# Side-chain recognition on a Lactobacillus aminopeptidase

A tyrosine flanked by two aspartates marked the site considered here, a largely helical surface on an M1 family aminopeptidase from Lactobacillus. The binder was a 64-residue miniprotein that faced it with two helices. All structures were computed, and every change in binding reflects a model's assessment of the predicted interface rather than a measurement.

Target sequence: MASNKFKVSSTKVNGIKINNYYYAGKSAKIYNQLAKQTAVDSIKLFTKKYGPYPYFELDLTESPFGSDTGGMEYSGLEDTFARKKAASKEDYDSVIENVSHEVAHQWFFNTVGNDEYTEPWLDEGMAEFSEDIIFDLCPINKIPKKYDETDTAYNGGKSFYSLLRYLMGEKKFDQAMWDYYQTYYLKQATGKDFIAIIKKHDNSKAVNDLIKRYISPKYLQ

Starting binder: SSSGRSARERRRIRESVVRRLMPIMFSPDQSDEDRADLLAAMVQYLLNYDDFELLGELLAAVSQ

Co-folded model of the target and the binder:
């Protein structure tokens, strides 16, 4: 049986208590500090971009699943920032990615729910896109020639949101995301629900072509 | 999630890491030892990526 020695580091942002659960003697103090700073930054940015967080508390856990054999019990959420001995070049990057991704899921899955198995682009794609917002990486790119089915949930989905933002413009895109989040606040949404919100804010041919190309033509009926 | 990113995108990610670690380094709650450890880690991180331009920027910033 694995020994589990979680410690807690707490902070507060926008009235939300952040509890970061970590293993004593693991990962440099730096990983914990970076995870906490990333959570603070993510909550501030996603509140501004998408809307208010409905809960009073956000819990993050360091996972021992890194490259060494941890042998400790924990949930899937505990994988957010465990990087004990990963290839050194990606350690801090992965902390920011994992934490911002898990915080984004507090907006897209836990507050606005969806069927993750049939429409993973709604939550997993948005979480990946939200990582790019945190990294300031939503660059304007050319429209790809075809939909990449191998990237549907993650890379394909985030490219869709990035290109949608480019085509609509940042202001209109943010208004649409805010509208979507408020409309389905603490509810379930489908891909058709999301697309209906987008079309309410921008029904141009370019946006409709993007939806058809990157997600599916079925959403344009 | 970093897979398939361009060199420019990877540079922006490293900038994001440094940007988030810098306020921690200058926090009044950090001991001198913890501050030195954090700076050493940031230097090593940038050396691991051969990002000498960002390393120079970091060193200039901490010299102010």
């Amino acid at each position: 049986m694995a020994s589990n020695k979680f410690k807690v580091s707490s902070t507060k942002v926008n009235g939300i208590k952040i509890n970061n659960y970590y293993y004593a003697g693991k990962s440099a103090k730096i990983y914990n500090q970076l995870a906490k700073q990333t959570a603070v930054d993510s909550i501030k940015l996603f509140t501004k971009k998408y809307g208010p967080y409905p809960y009073f508390e956000l819990d993050l856990t360091e996972s021992p699943f890194g490259s060494d054999t941890g042998g400790m019990e924990y949930s899937g959420l505990e994988d957010t920032f465990a990087r004990k001995k990963a290839a050194s070049k990606e350690d801090y990057d992965s902390v920011i990615e994992n934490v911002s991704h898990e915080v984004a899921h507090q907006w897209f899955f836990n507050t606005v729910g969806n069927d993750e198995y049939t429409e993973p682009w709604l939550d997993e794609g948005m979480a990946e896109f939200s990582e790019d917002i945190i990294f300031d990486l939503c660059p304007i790119n050319k429209i790809p020639k075809k939909y990449d089915e191998t990237d549907t949930a993650y890379n394909g989905g985030k490219s869709f949101y990035s290109l949608l933002r480019y085509l609509m413009g940042e202001k209109k895109f943010d208004q649409a995301m805010w509208d979507y989040y408020q409309t389905y606040y603490l509810k379930q949404a489908t891909g058709k629900d999301f697309i209906a919100i987008i079309k309410k804010h921008d029904n141009s041919k370019a946006v409709n072509d993007l939806i058809k190309r990157y997600i599916s033509p079925k959403y344009l009926q | 999630s970093s897979s398939g990113r361009s060199a420019r995108e990877r540079r922006r990610i490293r900038e994001s890491v440094v940007r988030r670690l810098m306020p921690i380094m200058f926090s009044p709650d950090q001991s001198d030892e913890d501050r030195a450890d954090l700076l050493a880690a940031m230097v090593q991180y940038l050396l691991n990526y051969d990002d000498f331009e960002l390393l120079g920027e970091l060193l200039a910033a901490v010299s102010q």

Each design was made from the best design so far and compared with it. All substitutions were in the binder.

1. L21V+A41V changed Leu21, which rested on target Leu34, and Ala41, which grazed target Ile30 and Tyr92. Of the two designs, the starting one was the better predicted binder. Val41 pressed against both neighbours, but Val21 scarcely reached target Leu34, and binder Tyr45 lost its hydrogen bond to target Asp93. Either shortening or crowding could have been responsible.

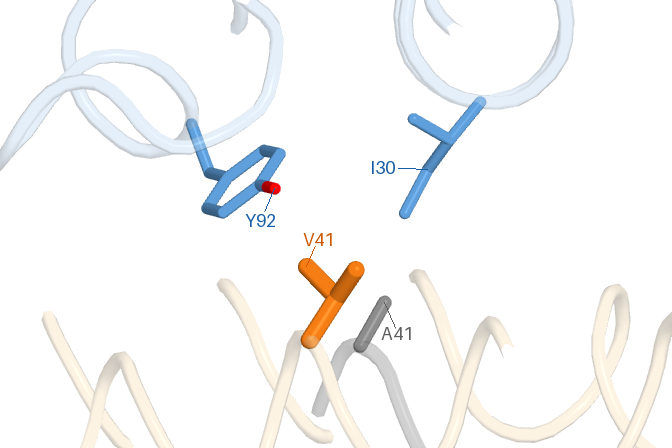
A41V beside target Ile30 and Tyr92, with the old side chain gray, the new one orange and target residues blue. In every panel, a dashed line is a polar contact in that particular model; the text goes by what most predictions agree on, which may be fewer bonds.

2. R5Q+Y45E replaced Arg5, salt-bridged to target Asp132 though close to target Lys158, and Tyr45, which lay against target Tyr92 and hydrogen-bonded to Asp93. Predicted affinity was sharply lowered. No reliable bound arrangement emerged, but losing the ring and bringing a carboxylate near target Asp93 may have contributed.

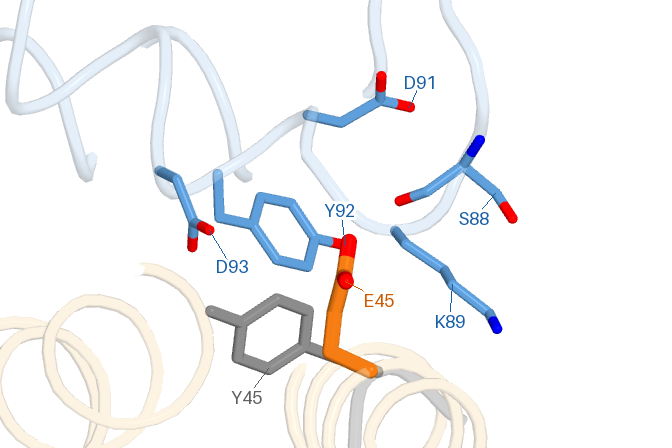
Y45E, overlaid on the earlier design's pose, near target Lys89, Tyr92 and Asp93.

3. E9L exchanged a glutamate lying against target Leu137. With the substitution in place, the binder was predicted to bind more loosely. Leu9 only brushed that leucine, suggesting that added hydrophobicity was of little use without a close fit.

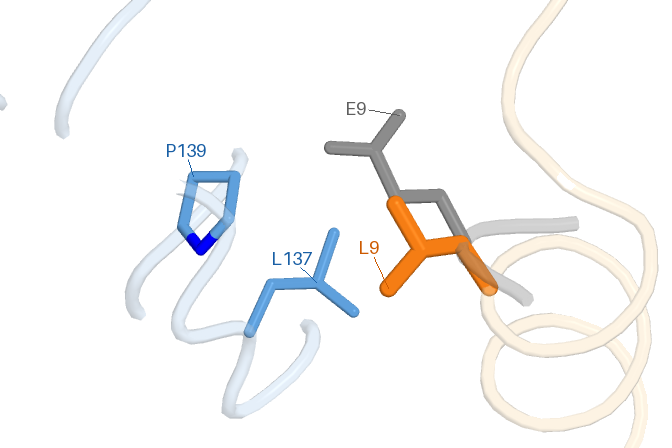
E9L near target Leu137 and Pro139.

4. V17F enlarged a valine nestled against target Tyr92 and Ile96. The binder ended up binding worse in the model. Phe17 kept target Tyr92 but traded Ile96 for Leu34. Despite new contacts elsewhere, the ring probably suited this hydrophobic spot less well than the compact valine.

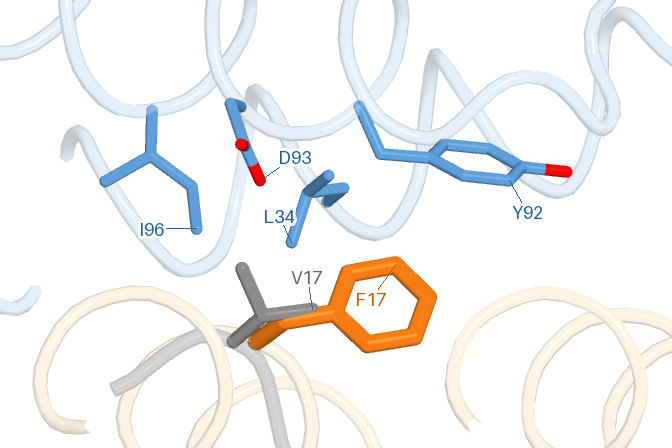
V17F among target Leu34, Tyr92, Asp93 and Ile96.

5. S2T+R19Q altered Ser2 and Arg19, which skimmed target Glu97 and Ile134, respectively. Neither this design nor the starting one was the better predicted binder. The new residues made no lasting target contact, consistent with both positions being peripheral.

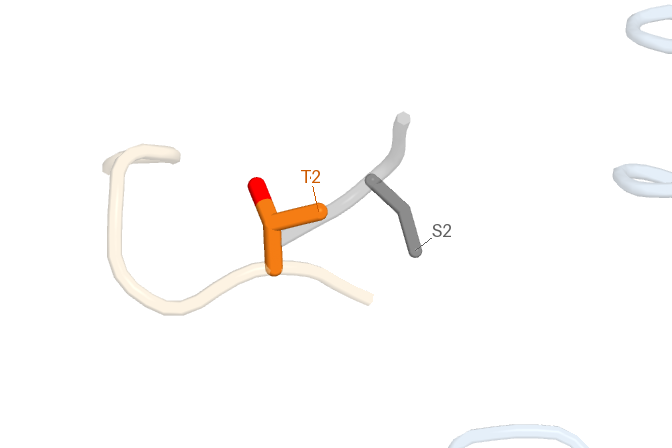
S2T, with the old binder overlaid on the new pose and no target residue close enough to draw.

6. R12I+V17Y changed Val17, against target Tyr92 and Ile96, and Arg12, which touched target Leu137 and held Asp136 by a salt bridge and a backbone hydrogen bond. Computed affinity fell. The binder shifted, Ile12 retained only target Leu137, and Tyr17 met target Leu34 and Ile96. Lost polar bonds and another bulky ring at position 17 were both plausible causes.

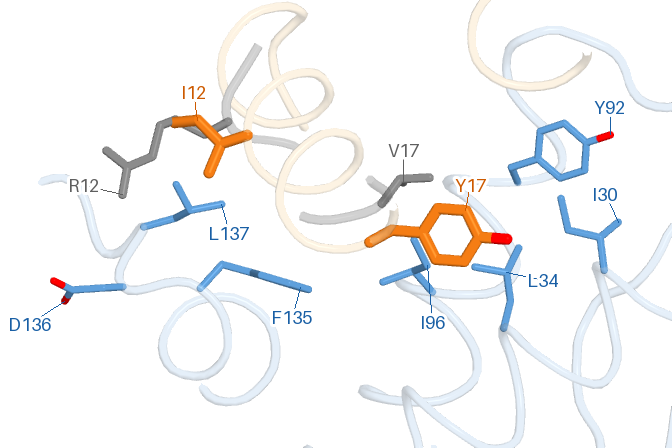
V17Y and R12I with target Leu34, Tyr92, Ile96, Asp136 and Leu137.

7. L38I rearranged the branching of a leucine that leaned on target Ile30. Once this change was made, the binder was expected to bind more tightly, and it became the best design so far. Ile38 touched target Ile30 and Gln33 only lightly, so the contacts did not explain the gain.

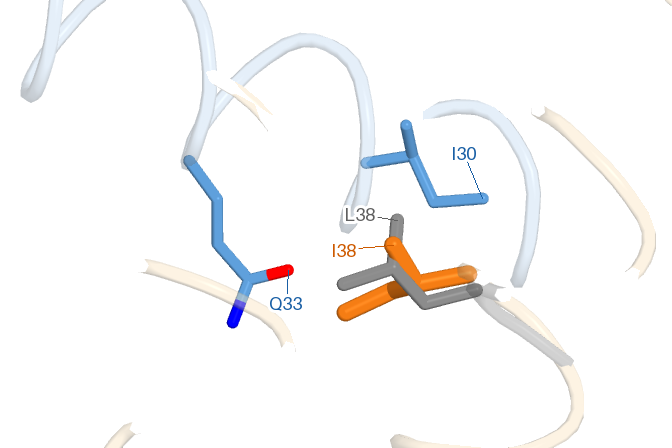
L38I beside target Ile30 and Gln33.

8. R5E+Y45R reversed the charge of Arg5, the partner of target Asp132, and replaced the Tyr45 ring at target Tyr92 and Asp93. This binder ended up with far worse predicted binding. Arg45 formed a salt bridge with target Asp93, but Glu5 found no stable partner, the pose moved, and binder Arg12 lost its hydrogen bond to the target backbone. The new ion pair apparently could not offset the missing ring, an acid placed near target acids, or both.

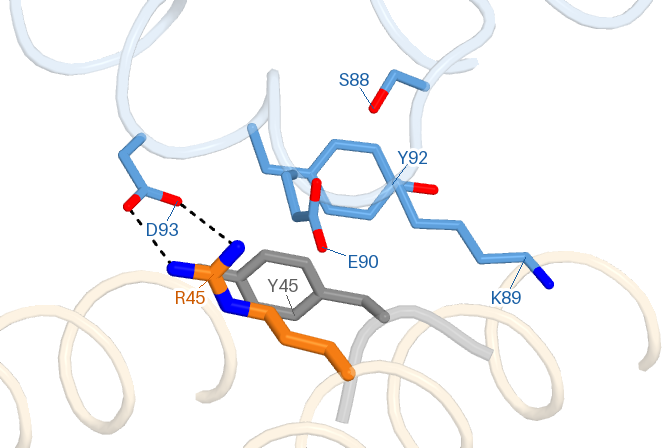
Y45R near target Lys89, Tyr92 and Asp93.

9. D34E lengthened the aspartate paired with target Lys29. Between this variant and the best design so far, the model favored neither. Glu34 kept the salt bridge, presumably because the flexible lysine accommodated either length.

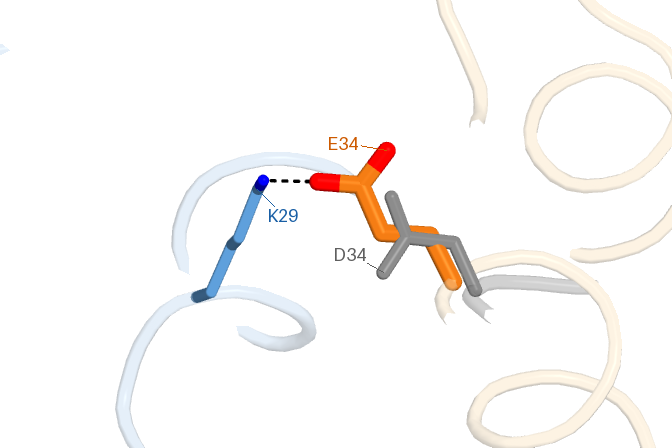
D34E opposite target Lys29.

10. S1G stripped the side chain from the first residue, which touched and hydrogen-bonded to target Glu97. Predicted affinity was essentially neither raised nor lowered. Gly1 made no persistent contact, so the bond from this probably mobile terminus seemed to be worth little.

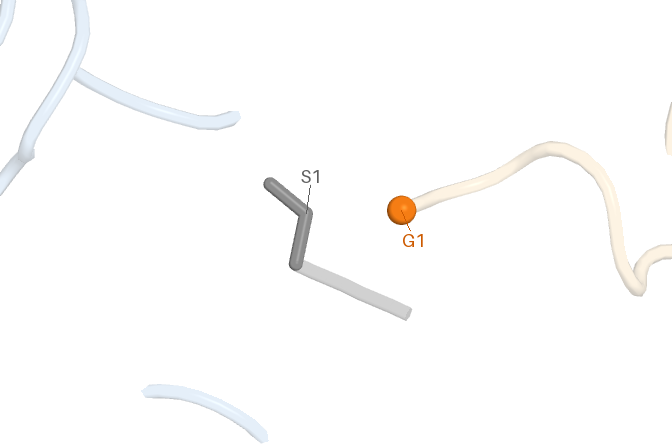
S1G, with the old binder overlaid on the new pose and no target residue within drawing range.

11. R5A truncated the arginine lying near target Asp132 and Lys158. With alanine installed, the binder was predicted to bind about as before, and Arg5 was kept. Ala5 had no regular contact, while binder Leu21 gained one with target Tyr92. Repulsion from the lysine may have cancelled much of the salt bridge's value. Losing Arg5 was thus unlikely, by itself, to explain designs 2 and 8.

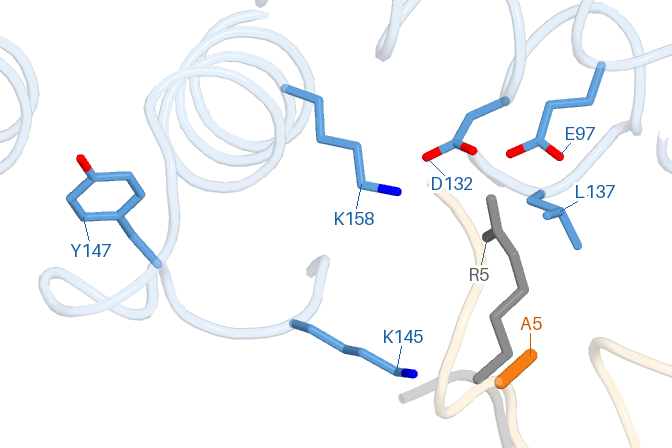
R5A amid target Glu97, Asp132, Leu137 and Lys158.

12. E9N+Y49N replaced Glu9, then touching target Leu137 and salt-bridged to Lys145, and Tyr49, which lay along target Lys89 and hydrogen-bonded to its backbone. The binder ended up binding better in the prediction, and both substitutions were carried forward. Asn9 kept target Leu137 and hydrogen-bonded to the backbone of Cys138, a residue that binder Arg8 and Arg12 now also touched. Asn49 stayed against target Lys89. A closer fit to the Cys138 loop was a plausible reason, although neither substitution was tested alone.

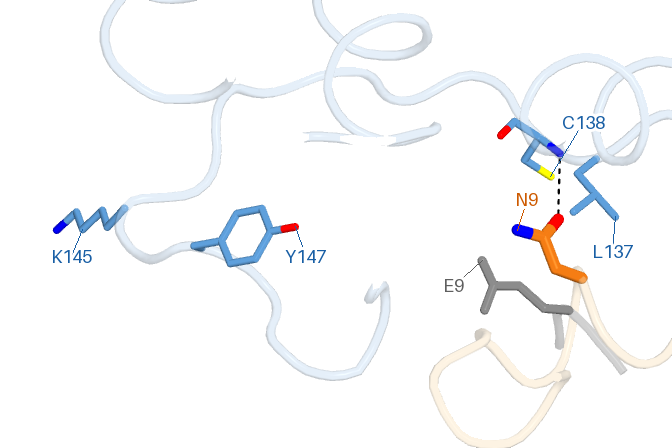
E9N with target Leu137, Cys138 and Lys145.

13. Y45A removed the ring that contacted target Lys89 and Tyr92 and hydrogen-bonded to Asp93. Of the two, the design retaining tyrosine was the better predicted binder. Ala45 merely grazed target Lys89. This isolated change indicated that the ring's packing, its hydroxyl bond or both supported the interface.

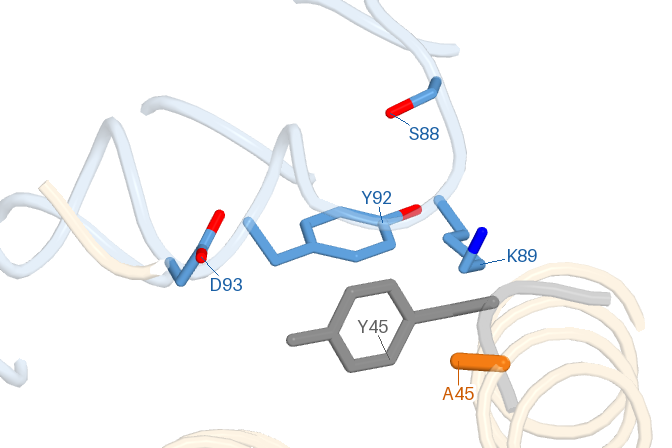
Y45A facing target Lys89, Tyr92 and Asp93.

14. I13V+P23V altered Ile13, in contact with target Asp93, Phe135 and Leu137, and Pro23, which brushed target Gln33 and Gln37. Modelled affinity rose, making this the best design so far. Val13 gave up target Leu137 and Val23 hardly met the target, but binder Arg20 and Ile24 reached target Leu34, and binder Arg5 paired with target Glu97. Trimming position 13 or removing a proline from the helix may have let it settle more closely.

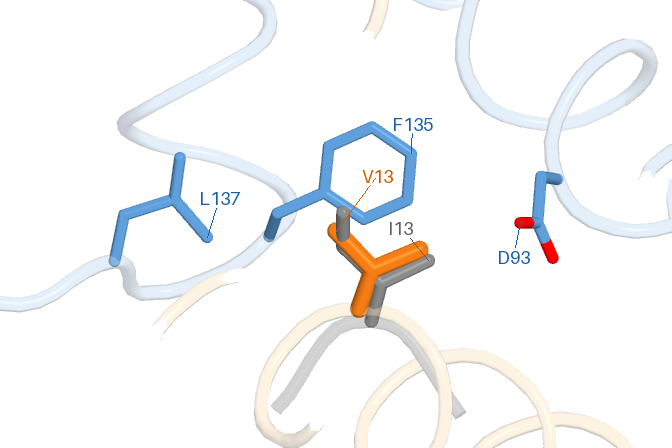
I13V against target Asp93, Phe135 and Leu137.

15. N48D+N49Y changed Asn48, lightly touching target Ser88 and Lys89, and Asn49, resting on that same lysine. With both in place, the binder was expected to bind much as before, and the pair was not retained. Asp48 contacted the lysine and Tyr49 regained its backbone hydrogen bond. This indifference hinted that Asn9 had mattered more in design 12.

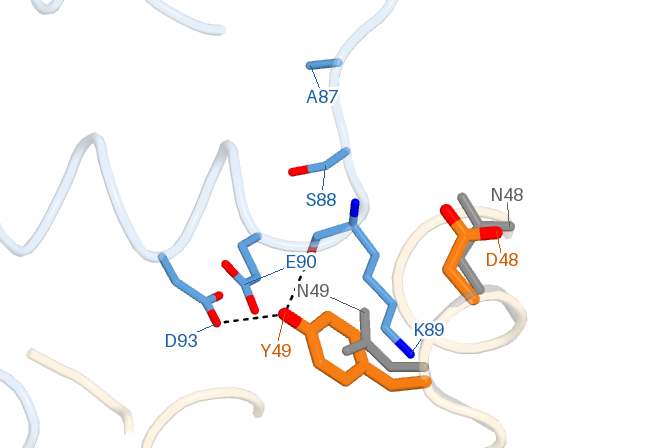
N49Y and N48D near target Ser88, Lys89 and Glu90.

16. S1N+R12E replaced Ser1, loosely adjoining target Glu97, Glu128, Glu131 and Lys158, and Arg12, bonded to target Asp136 and lying across Leu137 and Cys138. Predicted binding ended up worse. The binder moved, leaving Asn1 faintly touching target His101, Glu124 and Tyr154, and Glu12 just reaching target Phe135. Binder Arg8 found acidic partners as Arg5 lost target Asp132. Since position 1 had tolerated glycine, the charge reversal opposite target Asp136 was the likelier cause.

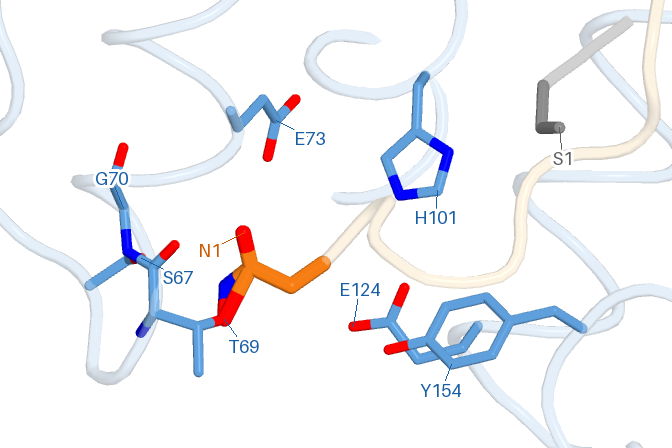
S1N, with the old binder overlaid on the new pose, near target His101, Glu124 and Tyr154.

17. D37F+A41I changed Asp37, salt-bridged to target Lys26, and Ala41, tucked against target Tyr92. Of the two designs, the best so far was by a wide margin the better predicted binder. Phe37 still touched target Lys26 but could not pair with its charge, and both new side chains pressed on target Ile30. Crowding, the lost salt bridge or both probably outweighed the extra contact.

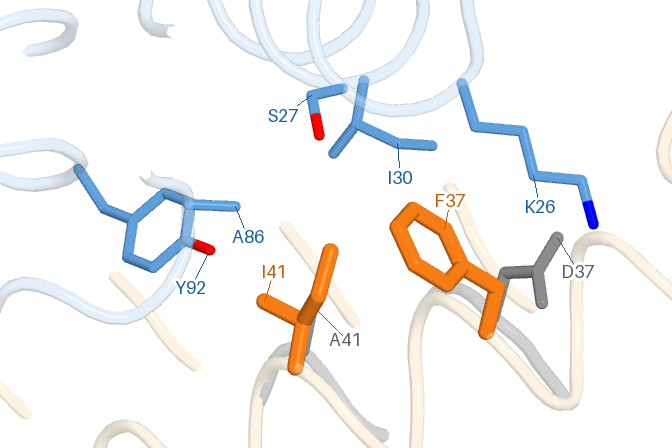
D37F and A41I around target Lys26, Ile30 and Tyr92.

The best overall was design 14, carrying E9N+I13V+P23V+L38I+Y49N. It was predicted to bind far better than the starting design, with a confidently modelled interface.

Final binder: SSSGRSARNRRRVRESVVRRLMVIMFSPDQSDEDRADILAAMVQYLLNNDDFELLGELLAAVSQ

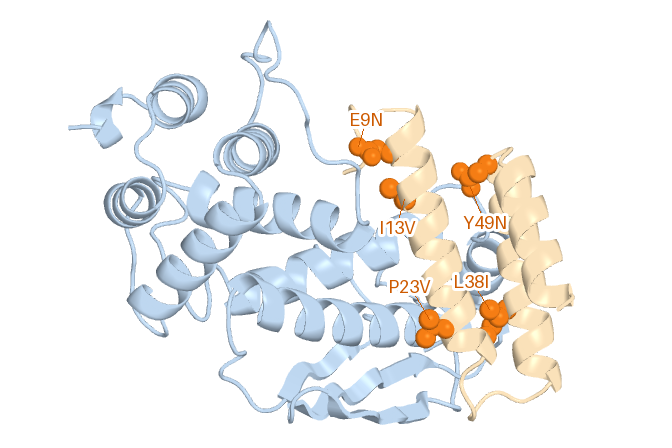
The final complex, with the target pale blue, the binder pale orange and side chains that differ from the start as orange spheres.

The predictions favored tyrosine at binder position 45, against target Tyr92 and Asp93, and compact valine at 17, against target Tyr92 and Ile96. Isoleucine was preferred to leucine at 38, beside target Ile30. Paired substitutions gave more tentative support to arginine at 12 for target Asp136, asparagine at 9 for the target Cys138 backbone, and valines at 13 and 23. The same caution applied to leucine at 21, aspartate at 37 and alanine at 41. Binder Arg20, salt-bridged to target Asp41, and Ser16 and Ile24 also lined the interface but were never varied.

Either acid served at binder position 34 opposite target Lys29, and positions 1, 2, 5, 19, 48 and 49 tolerated some change. The predictions argued against aromatic rings at 17, leucine at 9 and removal of Tyr45, and less certainly against an acid at 12 or added bulk at 37 and 41. Overall they favored modest hydrophobic side chains in the middle of the interface, with well-placed polar groups around them.